# A helical minibinder against a GCN5-related N-acetyltransferase

The starting design was an 81-residue minibinder that set three helices and a connecting loop against its target, a GCN5-related N-acetyltransferase from Staphylococcaceae. All structures and outcomes described here were predicted by computation, and none was checked in the laboratory.

Target sequence: MFEIVRNEKMMNDALDIRKEVFVEEQGVPIDNEIDEFETIATHIIGYDQHGTPFATARFRNVDNVAKIERVAILKQYRKHGYGKQLMQAIEHATVDEGYDTVKLNAQCHAQAFYESIGYLSYGSVFLEEGIEHIAMKKSIK

Starting binder sequence: SAEDERTYEIALQRAPINLRLNFGGKIPSDAERIEFYAKRRERLAAERAHQRAIGSRQRLAMRRLTIALEVYDDLIELYAQ

Here is the predicted structure of the unmutated complex.
Amino acid sequence: MFEIVRNEKMMNDALDIRKEVFVEEQGVPIDNEIDEFETIATHIIGYDQHGTPFATARFRNVDNVAKIERVAILKQYRKHGYGKQLMQAIEHATVDEGYDTVKLNAQCHAQAFYESIGYLSYGSVFLEEGIEHIAMKKSIK
Amino acid sequence: SAEDERTYEIALQRAPINLRLNFGGKIPSDAERIEFYAKRRERLAAERAHQRAIGSRQRLAMRRLTIALEVYDDLIELYAQ
């Protein structure tokens, strides 16, 4: 079940997932992973049937577009369709906040996944934190 | 308004995230807290200035930025006493 983060426990659960995926698994420095935008972003958290937190993402306004960031699913939950469900939940939240367009910087290994749910690339490959990325966007309503 | 009060409480809750990690896991002094909050405030102030310069039309997002800056100002004032 995917929910908007509304309390400290849910926020800590989301941060724990991000630390495991981005800091521990991918080697992103902690000072770059957690930033000043935590206070203003809308965060989504996913709990499994046992109440275990396993997935998160956030969005914030960037140039009148909802920029989706920090999309993370714990390794043992990948390839089970949860990525699509997470993206549906956060896209719903962007519509509720009045956005018409979402964008994200996809890690290149995930480009095909985002294409399968309607995202289109709109730039060239670039490095961020030593990982190849491509900018992608989707019109939502 | 109730929406502003909730926005303030959320930002207040999230403002100290990573505070202790930035000071070796120990309880930071008042001066160390001010330094931490001032740095984050500076970055959010720059973001709000950028959004104003480009003419952002996202009123909820701009309100969150304004309220978050108020939270950081209040925390800095609290620890400056």

On binder helix 1, I17 lay against target M11, L15 and I34, while binder R14 hydrogen-bonded to the backbone of target E38 and A41. Helix 2 covered target E36 and F37, and the loop after it met target N61, N64 and Y99. Helix 3 crossed target I40, with binder R64 reaching target T42 and E97.

Each step introduced one or two mutations into the parent sequence, meaning the best binder found up to that point, and was judged against it.

## Helix 1 and the target surface around M11

Step 1, R6W+I17F, was predicted to destabilize the complex greatly. Binder R6 had only grazed the target's own R6, and tryptophan found no lasting contact. At binder position 17, phenylalanine still met target M11 and L15 but lost I34. A rigid ring may have fitted this surface less well than branched isoleucine, although the effects of the two mutations could not be separated.

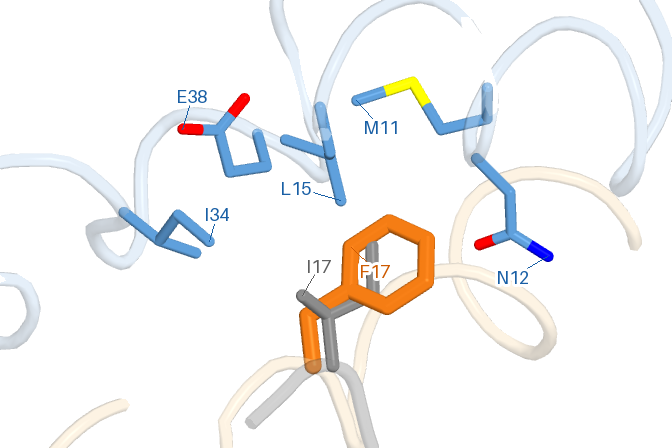
Binder mutation I17F is shown with the old side chain in gray, the new one in orange, and target M11, N12, L15, I34 and E38 in blue. Dashes in these pictures mark polar contacts in a single prediction; the text goes by what most predictions agree on, which may be fewer bonds.

In step 2, I17S+L44V, predicted binding was much weaker. Serine exchanged the hydrophobic contacts of binder I17 for a hydrogen bond to target N12, and the shorter valine at position 44 kept target E36 but lost F37. Binder R20 gained polar contacts with target N12 and D16, but these apparently could not make up for the nonpolar surface removed from both helices.

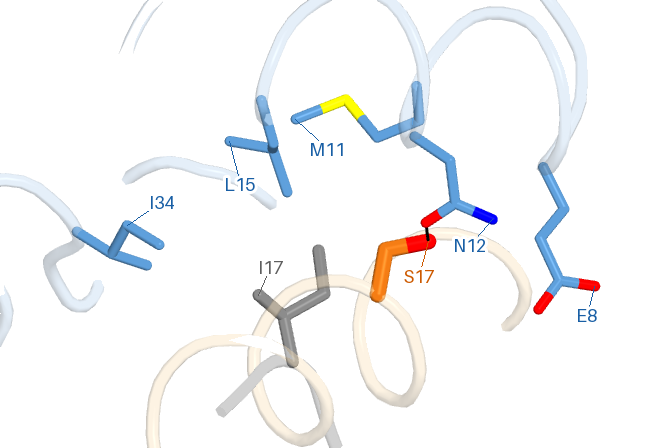
Binder mutation I17S is shown among target E8, M11, N12, L15 and I34.

Step 3 introduced P16R, which was expected to enhance affinity. Neither proline nor arginine held a steady contact with the target, but their neighbors shifted. Binder N18 gained a hydrogen bond to the backbone of target D35, binder R20 bonded to target N12, and binder L21 settled against target L15. Meanwhile, binder Q13 left target E8 and binder I17 left target L15. Proline lacks the amide hydrogen that a regular helix uses, so replacing it may have let helix 1 sit more favorably. This variant became the parent sequence.

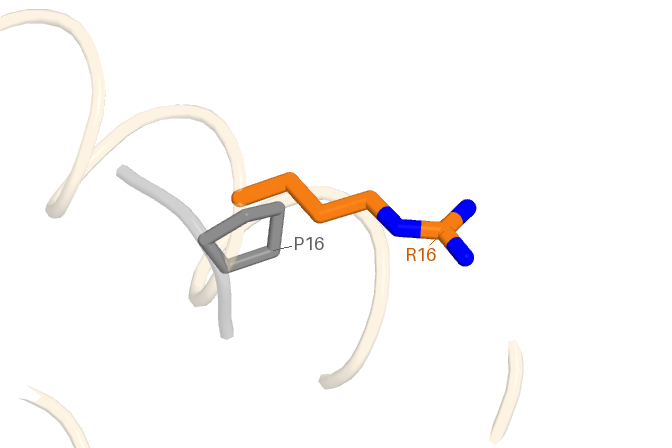
Binder mutation P16R is shown with no target residue near enough to be drawn.

## Helix 2 and target E36

Step 4, R43I+Q51S, left predicted affinity about the same. Isoleucine stayed against target E36 without arginine's salt bridge, and serine gave up glutamine's hydrogen bonds to target N61 and D63. Binder R40 formed its own salt bridge with target E36, which may have offset part of the loss. Neither mutation was kept.

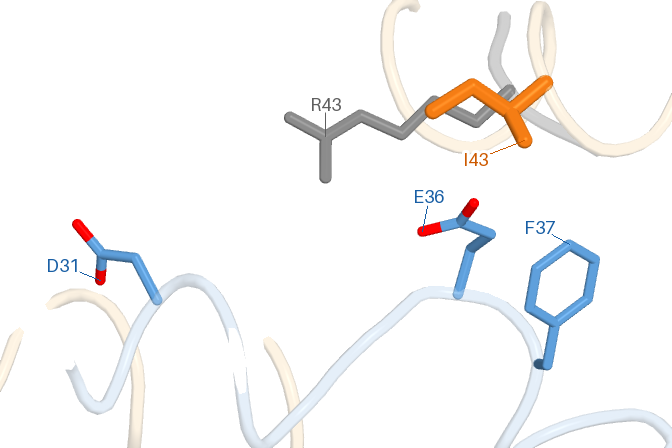
Binder mutation R43I is shown beside target D31, E36 and F37.

With R40Y in step 5, predicted binding was essentially unchanged. Like the arginine in the parent sequence, tyrosine hydrogen-bonded to the backbone of target I34 and rested against D35 and E36. Both side chains are long and end in a hydrogen-bond donor, which probably let one stand in for the other. Arginine was retained.

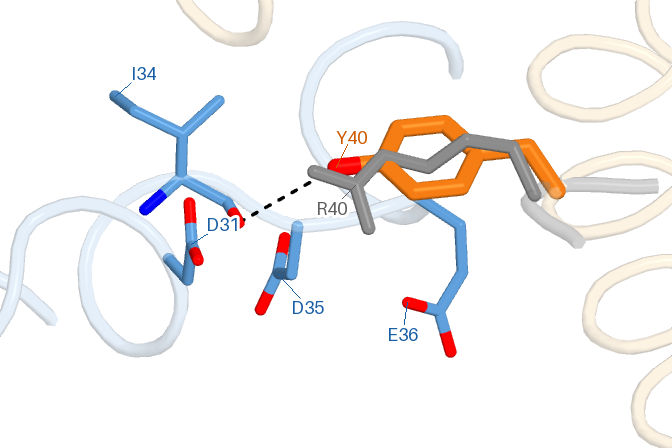
Binder mutation R40Y is shown with target D31, I34, D35 and E36.

## Helix 3 across target T39 and I40

Step 6, R64F, was expected to give a much weaker binder. Arginine had lain against target I40, hydrogen-bonded to T42 and formed a salt bridge with E97. Phenylalanine preserved only the contact with target I40. Because this mutation was made alone, it suggested that the position needed arginine's charged, hydrogen-bonding tip and that nonpolar bulk was no substitute.

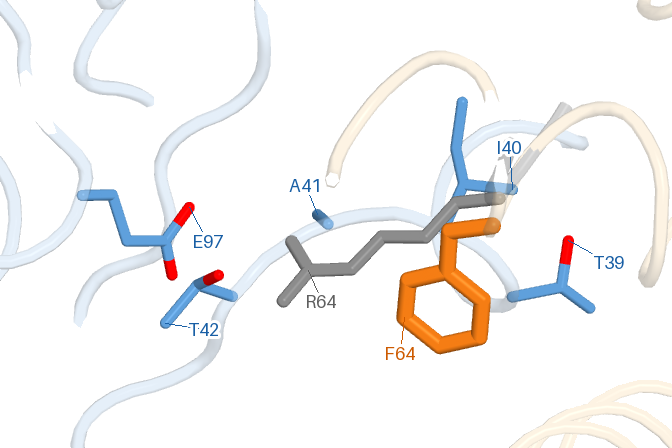
Binder mutation R64F is shown near target T39, I40, A41, T42 and E97.

Y72F, in step 7, made no appreciable difference to predicted affinity. Either ring rested on target T39, so the tyrosine hydroxyl appeared to contribute little. The parent sequence still carried only P16R.

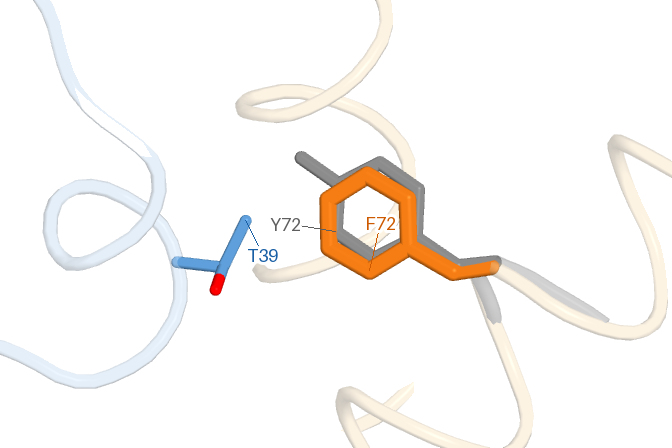
Binder mutation Y72F is shown next to target T39.

## Helix 1 and the loop beside target N64

Step 8 combined I17H+R57A and was expected to reduce affinity sharply. Histidine left target M11 for N12 and L15, forming a hydrogen bond to N12 while binder R20 lost its own bond to that residue. Alanine at binder position 57 preserved the backbone hydrogen bond to target N64, which made histidine the likelier cause. Aromatic, small and polar replacements for binder I17 had all accompanied large predicted losses, though always alongside another mutation.

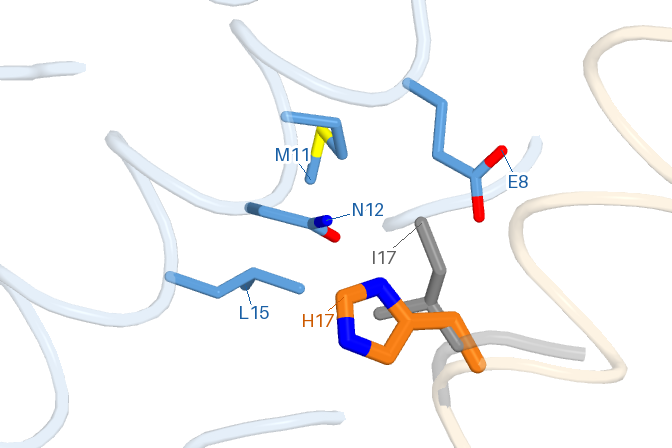
Binder mutation I17H is shown among target E8, M11, N12 and L15.

Step 9, R57K, was predicted to leave the stability of the complex much as it was. The hydrogen bond to target N64 came from the binder's main chain, so lysine maintained it, just as alanine had. Contacts of this kind often place few demands on the side chain. The mutation was not carried forward.

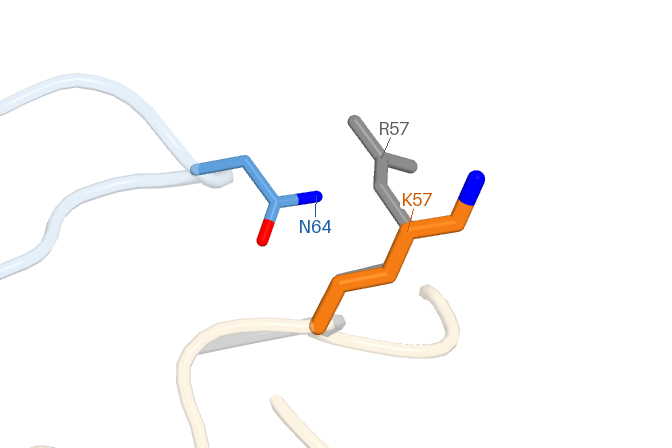
Binder mutation R57K is shown beside target N64.

After A15Y in step 10, predicted affinity was far lower. Alanine had only brushed target T39, whereas tyrosine lay against it and formed a hydrogen bond. At the same time, binder Y72 lost its contact with target T39. The large ring may have crowded a space suited to a small residue, but the contacts alone did not explain the size of the loss.

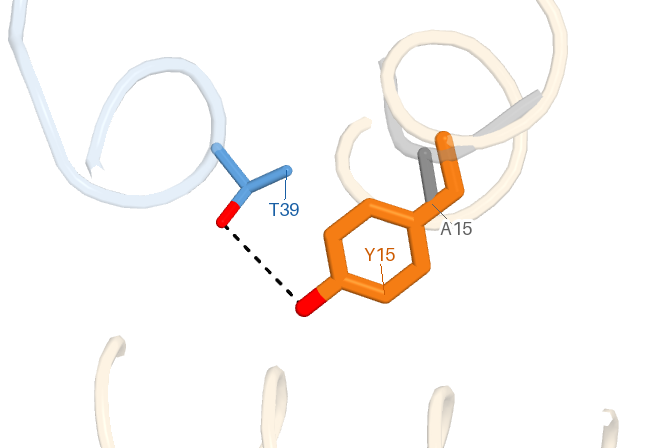
Binder mutation A15Y is shown with target T39.

Step 11, R14K+R40Y, was predicted to destabilize the complex. Lysine still touched target M11 and T39 and bonded to the backbone of A41, but it lost both the contact and the backbone hydrogen bond with E38. Tyrosine again reproduced the contacts of binder R40. Since R40Y alone had been neutral in the same parent sequence, R14K was the probable cause. Arginine's broad guanidinium group can bridge separate backbone carbonyls more readily than lysine's compact amino group, despite their equal charge.

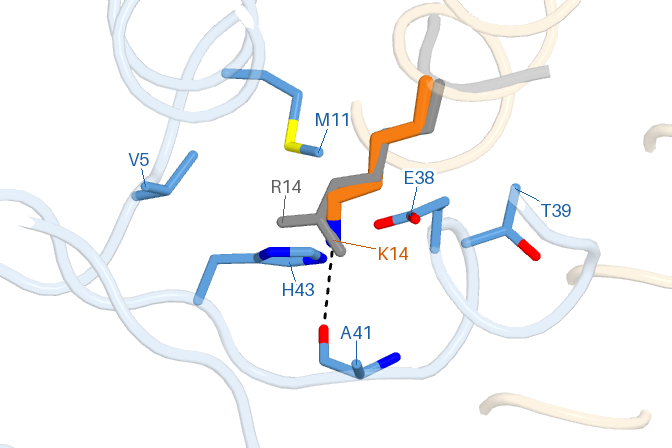
Binder mutation R14K is shown among target V5, M11, E38, T39, A41 and H43.

## The loop and helix 3 near target N61 and E97

In step 12, A61L+R64S was expected to produce a far weaker binder. Leucine touched target N61, as alanine had, while serine kept target I40 but lost T42 and E97. Binder H50 and Q51 also lost their hydrogen bonds in the region of target N61 and D63. The result agreed with step 6 on the value of binder R64, although the bulkier leucine could have contributed.

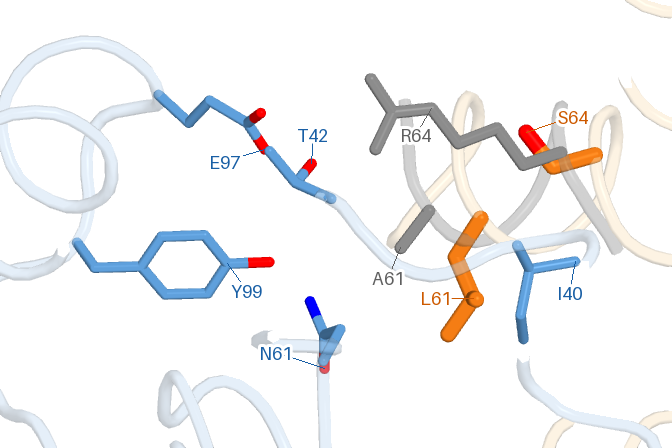
Binder mutations A61L+R64S are shown with target I40, T42, N61, E97 and Y99.

Predicted binding was weaker for Q58W+R64I in step 13. Isoleucine, like the other replacements for binder R64, retained only target I40. Tryptophan kept glutamine's contacts, reached target G98 and added a hydrogen bond to the backbone of target N64, while binder Q51 and S56 lost bonds to target N61. The decline was smaller than with R64F, but whether tryptophan compensated or isoleucine was better tolerated remained unresolved. The parent sequence stayed as it had been since step 3.

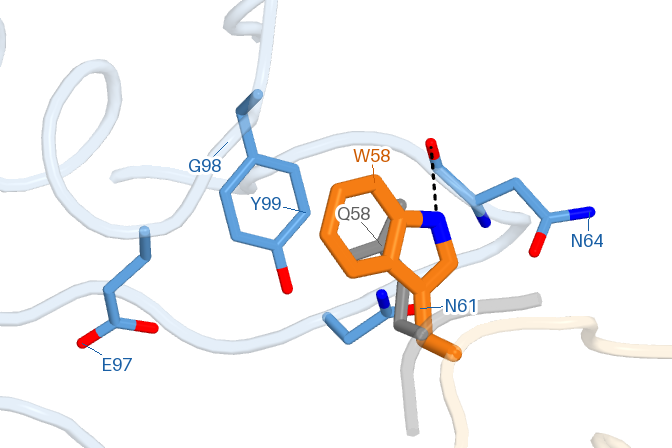
Binder mutation Q58W is shown near target N61, N64, E97, G98 and Y99.

## The target segments from I34 to E38 and R60 to N64

Step 14, E47I, had little effect on predicted binding and was not adopted. Isoleucine lay against target F37 as glutamate had, suggesting that the aromatic ring accepted the carbon atoms of either side chain. Binder S56 lost its hydrogen bond to target N61 at no evident cost.

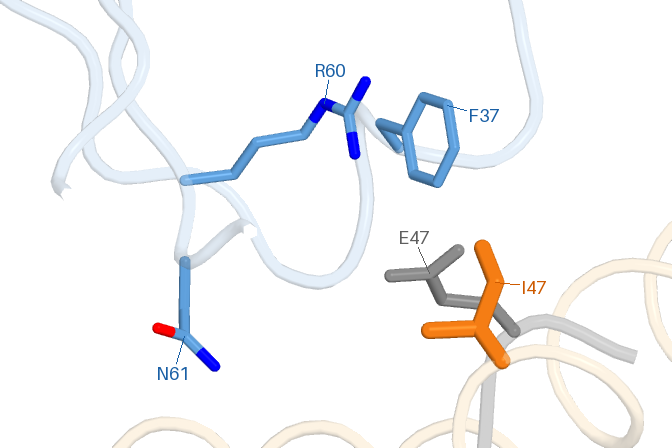
Binder mutation E47I is shown beside target F37, R60 and N61.

Step 15, N18S+I54V, was predicted to stabilize the complex. Serine gave up asparagine's hydrogen bond to the backbone of target D35 and only skimmed I34, D35 and E38. Valine kept isoleucine's contact with target D63. The gains lay elsewhere: binder R40 bonded to the backbone of target D35, binder E47 formed a salt bridge with target R60, and binder Q51 reached the backbone of target D63. Smaller side chains may have let helix 2 settle more favorably, though neither mutation could be credited alone. Both entered the parent sequence.

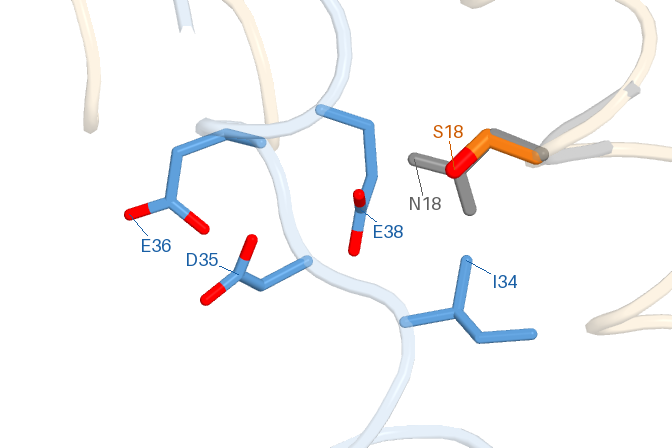
Binder mutation N18S is shown with target I34, D35, E36 and E38.

In step 16, Q51D gave about the same predicted affinity as the new parent sequence. The shorter aspartate lost glutamine's hydrogen bonds to target N61 and D63 and made only a glancing contact with N61. As in step 4, these bonds seemed dispensable, perhaps because water could satisfy the same polar groups. Glutamine was retained.

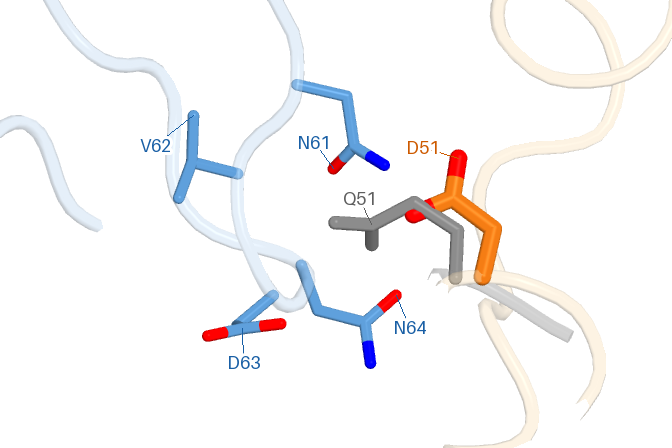
Binder mutation Q51D is shown near target N61, V62, D63 and N64.

Step 17, R57Y, was expected neither to enhance nor to reduce affinity appreciably. Tyrosine rested against target N64 and kept the main-chain hydrogen bond to it, just as arginine had. This again suggested a position with little side-chain preference, and the mutation was not kept.

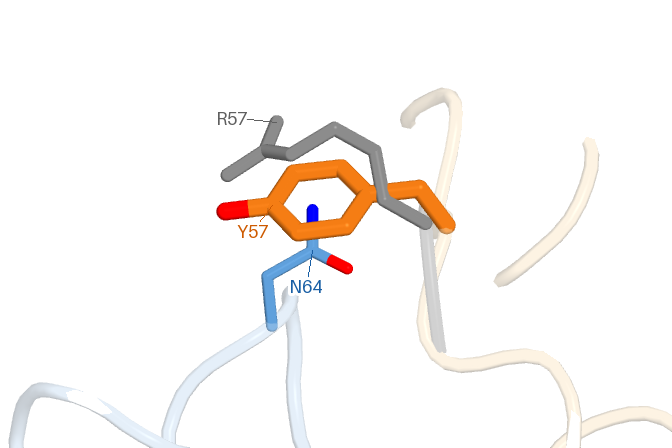
Binder mutation R57Y is shown next to target N64.

## The interface as a whole

The best design carried P16R+N18S+I54V, and its predicted binding was far stronger than that of the starting design. Its interface was modelled with confidence.

Final binder sequence: SAEDERTYEIALQRARISLRLNFGGKIPSDAERIEFYAKRRERLAAERAHQRAVGSRQRLAMRRLTIALEVYDDLIELYAQ

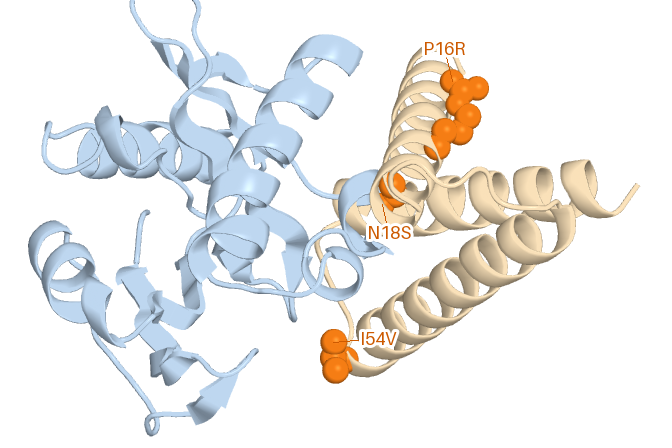
The final complex is shown with the target in pale blue, the binder in pale orange and the side chains changed by P16R+N18S+I54V as orange spheres.

The predictions favored a binder anchored by arginine at position 64, spanning target I40, T42 and E97, and probably by arginine at position 14, bridging the backbone of target E38 and A41. They also favored keeping a branched hydrophobic isoleucine at binder position 17 against target M11, though that evidence came only from paired mutations. Around these anchors they preferred arginine to proline at position 16, and the smaller serine and valine together at positions 18 and 54. Those gains appeared to work through other residues, since the new side chains added no firm contacts of their own.

Binder positions 40, 43, 47, 51, 57 and 72 each accepted a substitution with little predicted change, despite touching the target. The predictions argued against removing the charged tip of binder R64, exchanging R14 for lysine, placing aromatic or polar residues at position 17, or replacing the small A15 with a bulky tyrosine. Several disfavored variants gained hydrogen bonds, so an added contact was not by itself a sign of higher predicted affinity.